# Shaping an antibody Fv against a clostridial cupin

The target was a cupin domain-containing protein from Clostridia, possibly a single domain of it: MSIHDLGSFPVDWKEARKTGEFTKVTDETSLKVVSGDKTPVLLSFRASSDCVHMGDMVIPAGGVGPRQTEYDTHKGDAVFYVSKGTVTFLLPKTHDVYEVHEKEYVFIPENTQYKCINYASAVAKVIFIIAPEL

The starting binder was an antibody Fv: VH: EVQLVQSGGGLVKPGGSLRLSCAASGITFGIAIMSWVRQAPGKGLEWVSVIYYGDGIYYADSVKGRFTISRDNSKNTLYLQMNSLRAEDTAVYYCARLFINYDYYIRFDYWGQGTLVTVSS VL: DIQMTQSPSSLSASVGDRVTITCRASQSIDSNLNWYQQKPGKAPKLLIYAASTLQSGVPSRFSGSGSETEFTLTISSLHPDDFATYYCQQGYTFYPWTFGQGTKVEIK

Antibody residues are marked HC (heavy chain) or LC (light chain), and unmarked residues belong to the target. Numbering is sequential along each chain. All structures and binding effects were computed, not measured.

The site centred on a strand running from L31 to S35. Before it lay a short acidic helix, D27 to T29, and after it a loop bearing G36, D37 and P40. An N-terminal loop and the strand residues L42, D56, V58 and K125 lay nearby.

## 1. HC Y53H and HC F99Y

HC Y53, in CDR-H2, lay against G7 and L31 and shared a backbone hydrogen bond with V34. HC F99, in CDR-H3, rested on D27 and E28. For this variant, binding probably deteriorated, so the starting design stayed.

The histidine kept only L31, while the new tyrosine hydrogen-bonded to E28 but left D27. The salt bridge from HC R97 to E28 disappeared, as did the strand contacts of HC D55 and HC G56. These losses may have outweighed the new bond, though neither mutation could be blamed alone.

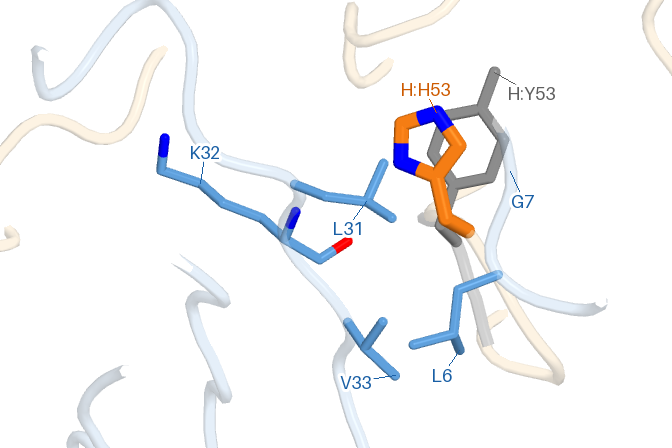
HC Y53H beside target L6, G7, L31, K32 and V33, with the old side chain gray, the new one orange and target residues blue. The close-ups each come from a single predicted structure, whose polar contacts are dashed; the text follows the consensus of the predictions, so the two can differ.

## 2. HC T28I

HC T28, in CDR-H1, had no stable contact with the target. The predicted outcome was essentially no change in affinity, and the mutation was not kept.

The isoleucine only grazed T29, presumably burying too little surface to matter. Some CDR-H3 contacts also rearranged.

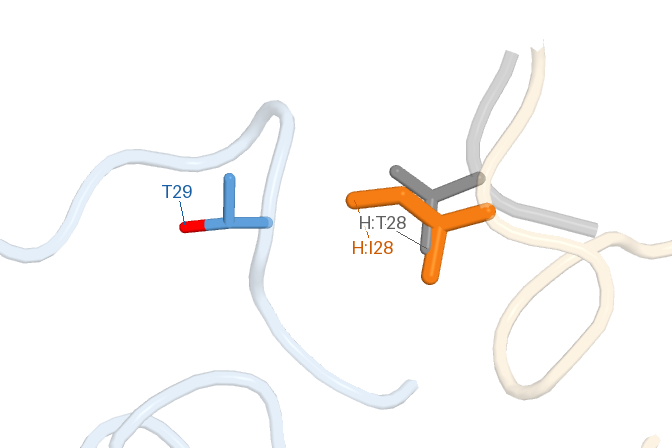
HC T28I beside target T29.

## 3. HC Y104D and HC R107W

In CDR-H3, HC Y104 touched V58, K84 and V123 and hydrogen-bonded to K84, whereas HC R107 made no lasting contact. With both mutations applied, binding was expected to strengthen, and this became the best design so far.

The aspartate touched V58 and formed a salt bridge with K125, which may have offset its closeness to the negative D56. HC D109 also came near a like charge, E28. The tryptophan found no steady partner, but an indirect contribution could not be excluded.

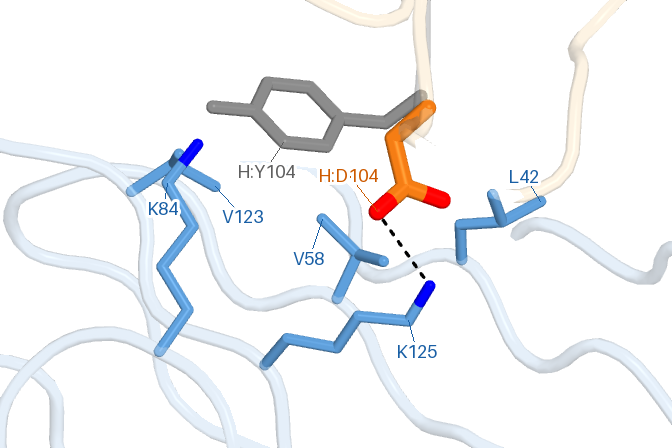
HC Y104D with target L42, V58, K84, V123 and K125.

## 4. HC F99L

The ring of HC F99 lay over D27 and E28 in the helix. For the leucine variant, binding probably deteriorated, and phenylalanine stayed.

Leucine scarcely reached E28. The HC R97 salt bridge was lost again, although HC D109 no longer crowded E28. A short, branched side chain may have fitted the helix poorly and disturbed the neighbouring charge pair.

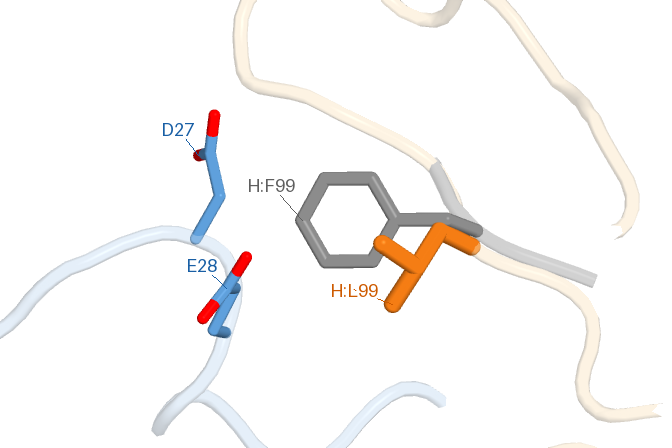
HC F99L beside target D27 and E28.

## 5. HC T28I and HC I57T

Neither HC T28 nor HC I57, in CDR-H2, held a stable target contact. The predicted outcome was a gain of affinity, and both mutations were carried forward.

This time the isoleucine met F9, as did HC I31, forming a small hydrophobic cluster while contacts with G7 and S8 were lost. HC T57 stayed off the target, but HC Y53 and HC Y58 gained hydrogen bonds to the strand backbone. Either rearrangement could have helped. Since the background had changed after step 2, the gain could not be assigned to one mutation.

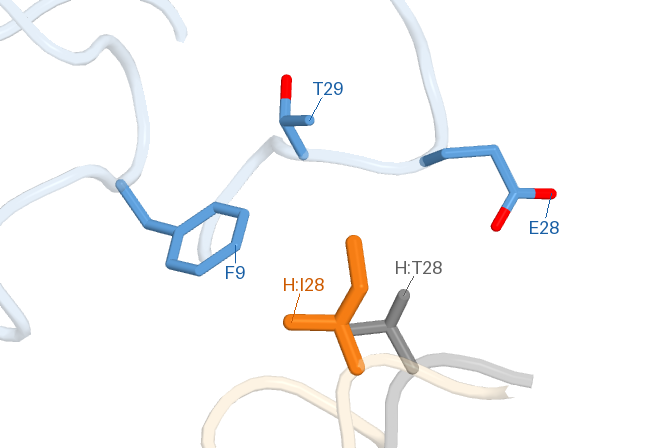
HC T28I with target F9, E28 and T29.

## 6. LC F94L

LC F94, in CDR-L3, sat on a nonpolar patch of V34, L42 and V58. With leucine in its place, binding was expected to strengthen, giving a new best design so far.

Leucine kept V34 and L42 and exchanged V58 for P40 and V41, while HC Y58 lost its hydrogen bond to V34. A branched aliphatic side chain probably matched this patch better than a flat ring did.

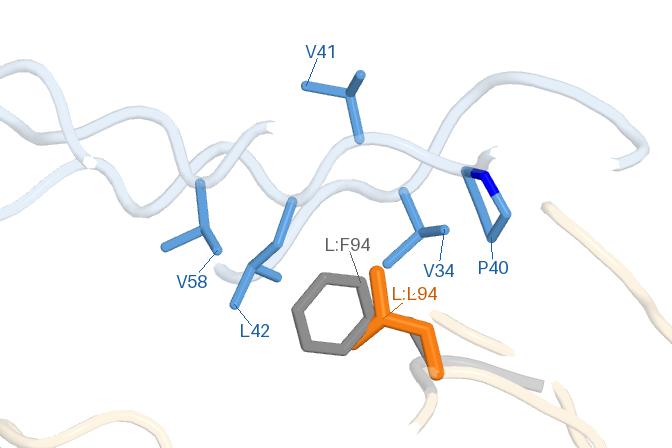
LC F94L among target V34, P40, V41, L42 and V58.

## 7. LC Y95L

The neighbouring LC Y95 hydrogen-bonded to both the backbone and the side chain of D37 and leaned on P40. For the leucine variant, binding probably deteriorated sharply, and tyrosine was retained.

The complex could not be modelled reliably, so the new contacts were unknown. Leucine has no hydroxyl, which suggested that this loop needed a hydrogen-bonding partner as well as nonpolar bulk.

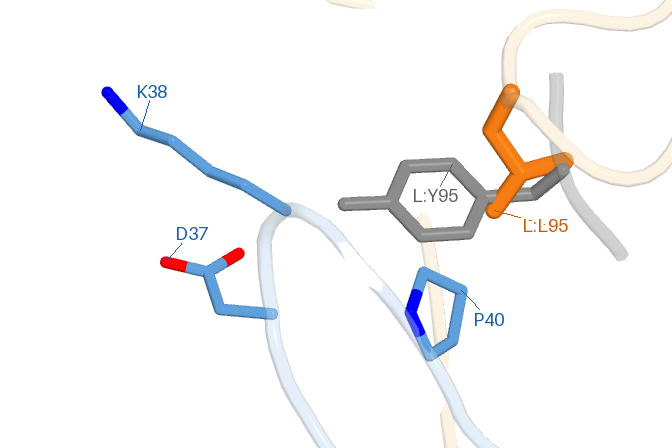
LC Y95L, overlaid on the earlier design's pose, with target D37, K38 and P40.

## 8. HC N101Y and LC L94D

HC N101, in CDR-H3, brushed D27 and K32, while LC L94 nestled among V34, P40, V41 and L42. The predicted outcome was a large loss of affinity, and the pair was dropped.

No dependable binding arrangement emerged. Stripping water from a carboxylate to place it on a nonpolar patch is costly, making aspartate a plausible cause, although the bulky tyrosine could also have interfered.

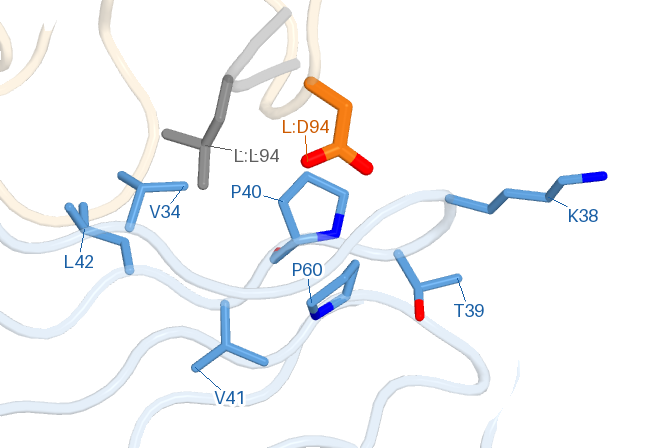
LC L94D, overlaid on the earlier design's pose, with target V34, K38, T39, P40, V41, L42 and P60.

## 9. HC R97L and HC I100L

In CDR-H3, HC R97 supplied the salt bridge to E28, and HC I100 pressed against K32 and L42. With both replaced, binding was expected to weaken greatly, so neither mutation was kept.

HC L100 retained both partners and added a backbone hydrogen bond to K32, but HC L97 lost hold of the target. The antibody shifted, giving up its F9 contacts and the contact of HC F99 with D27. The missing salt bridge was the likelier cause, though it was not tested separately.

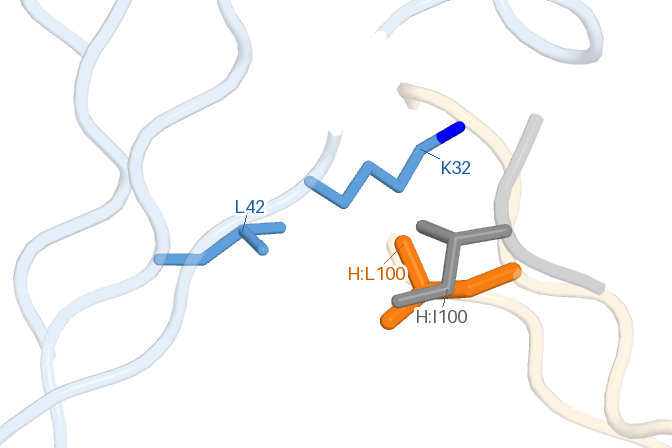
HC I100L beside target K32 and L42.

## 10. HC Y53R

By this step, HC Y53 covered target L6, L31 and V33. For the arginine variant, binding probably deteriorated severely, and the mutation was discarded.

Arginine touched only L31. Its flexible, charged side chain was presumably a poor substitute for a broad ring over three hydrophobic residues.

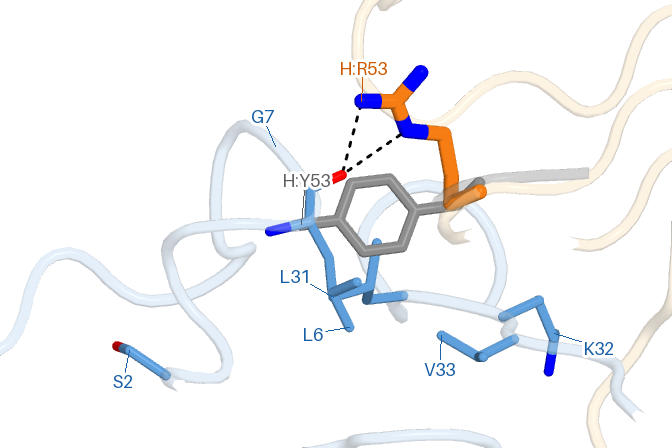
HC Y53R with target S2, L6, G7, L31, K32 and V33.

## 11. HC F99M

HC F99 still rested on D27 and E28. The predicted outcome with methionine was little or no change in affinity, and the best design so far stood.

Methionine made only glancing contact with D27 but, unlike leucine, left the HC R97 salt bridge intact. Accommodating that bridge may have mattered more than having a ring here.

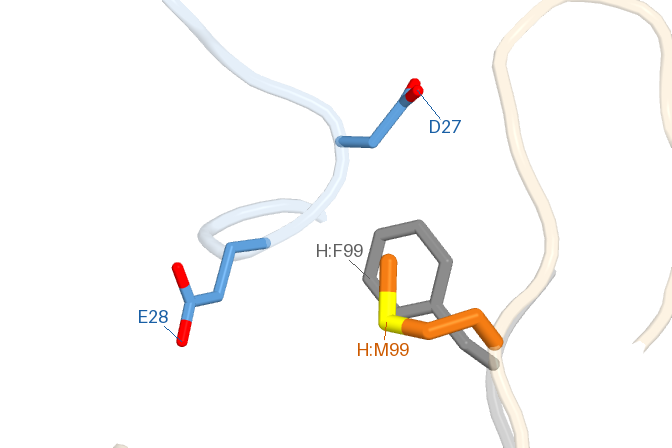
HC F99M beside target D27 and E28.

## 12. HC Y53E and HC Y58H

In CDR-H2, HC Y53 lay on target L6, L31 and V33, while HC Y58 touched V34 and hydrogen-bonded to the G36 backbone. With both mutations applied, binding was expected to weaken greatly, and the tyrosines stayed.

Glutamate kept only L31, histidine had no stable contact, and the F9 cluster came apart. Charge on the hydrophobic surface again seemed unfavourable, but losing HC Y58 may have been costly too.

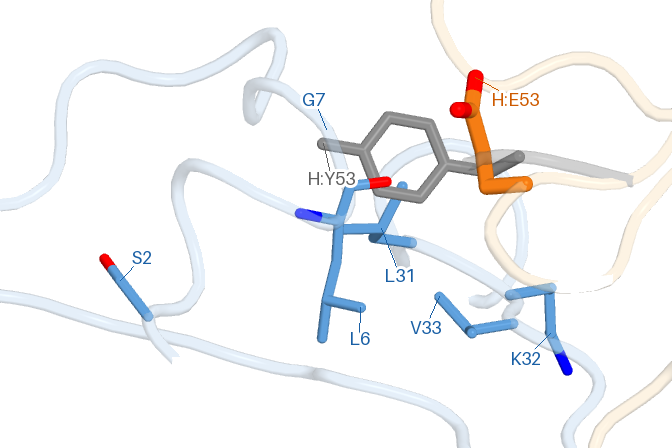
HC Y53E with target S2, L6, G7, L31, K32 and V33.

## 13. HC Y53H and HC W107Y

HC Y53 covered the same three hydrophobic residues, and HC W107 had no steady target partner. For this variant, binding probably deteriorated, and it was set aside.

Histidine touched L31 and made a backbone hydrogen bond with K32 but missed target L6 and V33. The F9 contacts also vanished. The smaller, more polar ring offered a likely explanation, although HC Y107, still off the target, might have acted indirectly.

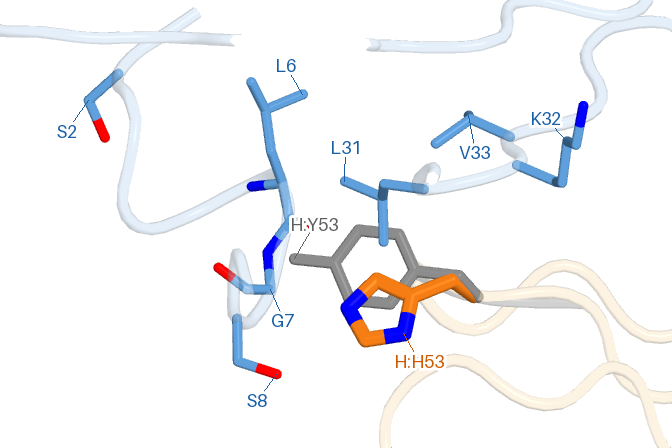
HC Y53H with target S2, L6, G7, S8, L31, K32 and V33.

## 14. HC I33V

HC I33, in CDR-H1, lay against K32. The predicted outcome was a gain of affinity, and valine entered the best design so far.

Valine touched the same lysine, so the contacts did not explain the gain. Having one carbon fewer may have eased crowding.

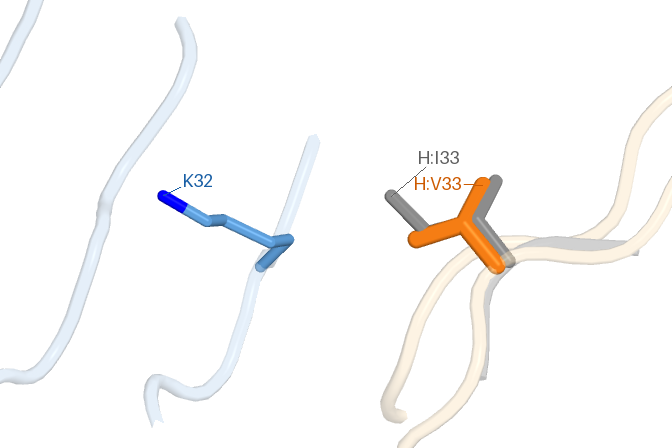
HC I33V beside target K32.

## 15. HC I28L and HC Y53V

HC I28 touched F9. HC Y53 now met target M1, L31 and V33 and shared a backbone hydrogen bond with K32. With both replaced, binding was expected to weaken, and the pair was not adopted.

Leucine moved to P10, and HC I31 also lost F9. Valine held the strand and its hydrogen bond but did not reach M1. Poorer coverage of the N-terminal loop, through either mutation, probably accounted for the decline.

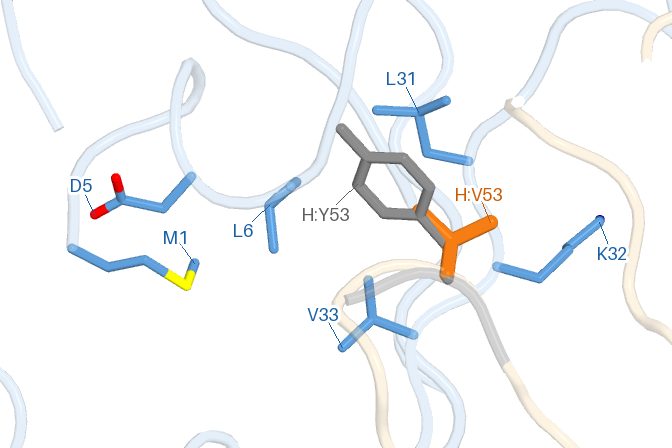
HC Y53V with target M1, D5, L6, L31, K32 and V33.

## 16. HC F99K and LC Y95K

HC F99 lay on D27 and E28, while LC Y95 hydrogen-bonded to D37 and rested on it and P40. For the double-lysine variant, binding probably deteriorated sharply, and neither mutation was kept.

The antibody could not be placed with confidence. Both positions had faced acidic residues, so opposite charge alone apparently could not replace the fit of at least one original side chain.

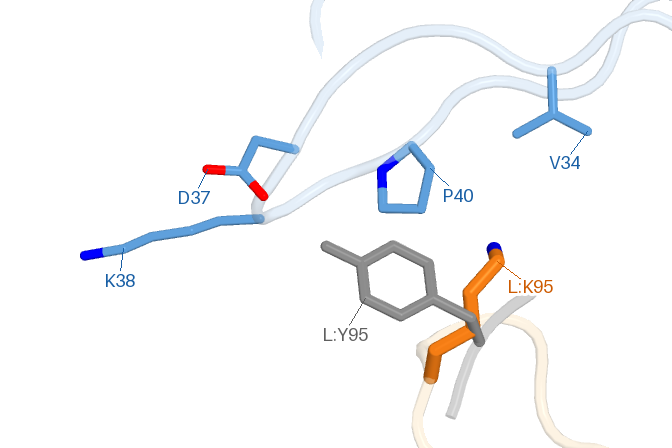
LC Y95K, overlaid on the earlier design's pose, with target V34, D37, K38 and P40.

## The final design and what the target wanted

The best design overall came from step 14: VH: EVQLVQSGGGLVKPGGSLRLSCAASGIIFGIAVMSWVRQAPGKGLEWVSVIYYGDGTYYADSVKGRFTISRDNSKNTLYLQMNSLRAEDTAVYYCARLFINYDDYIWFDYWGQGTLVTVSS VL: DIQMTQSPSSLSASVGDRVTITCRASQSIDSNLNWYQQKPGKAPKLLIYAASTLQSGVPSRFSGSGSETEFTLTISSLHPDDFATYYCQQGYTLYPWTFGQGTKVEIK

It carried HC T28I, HC I33V, HC I57T, HC Y104D, HC R107W and LC F94L. It was predicted to bind far better than the start, with a confidently modelled interface.

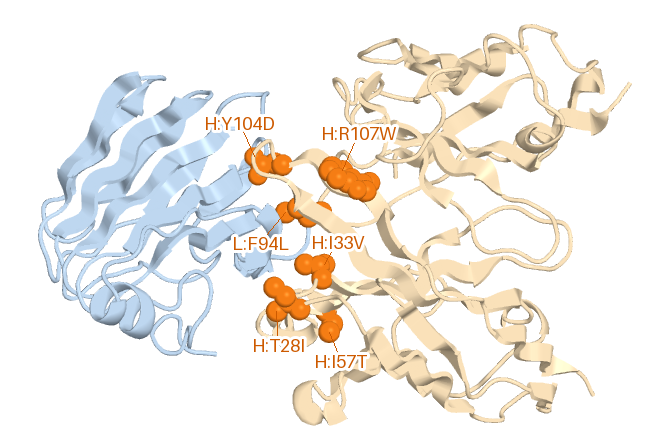
The final complex, with the target pale blue, the binder pale orange and side chains that differ from the start as orange spheres.

The predictions favoured well-fitted, uncharged side chains along the central strand: tyrosine at HC 53 over target L31 and V33, leucine at LC 94 against V34 and L42, and a compact valine at HC 33 beside K32. The loop after the strand favoured a hydrogen-bonding tyrosine at LC 95. At the acidic helix, phenylalanine or methionine served at HC 99, apparently alongside a salt bridge from HC R97 to E28. Support for isoleucine at HC 28 near F9, tyrosine at HC 58 near G36 and aspartate at HC 104 near K125 came only from paired mutations and was less certain.

The predictions argued against charged or smaller side chains at HC 53, leucine at HC 99 and replacing LC Y95. They probably also disfavoured charge at LC 94 and breaking the E28 salt bridge.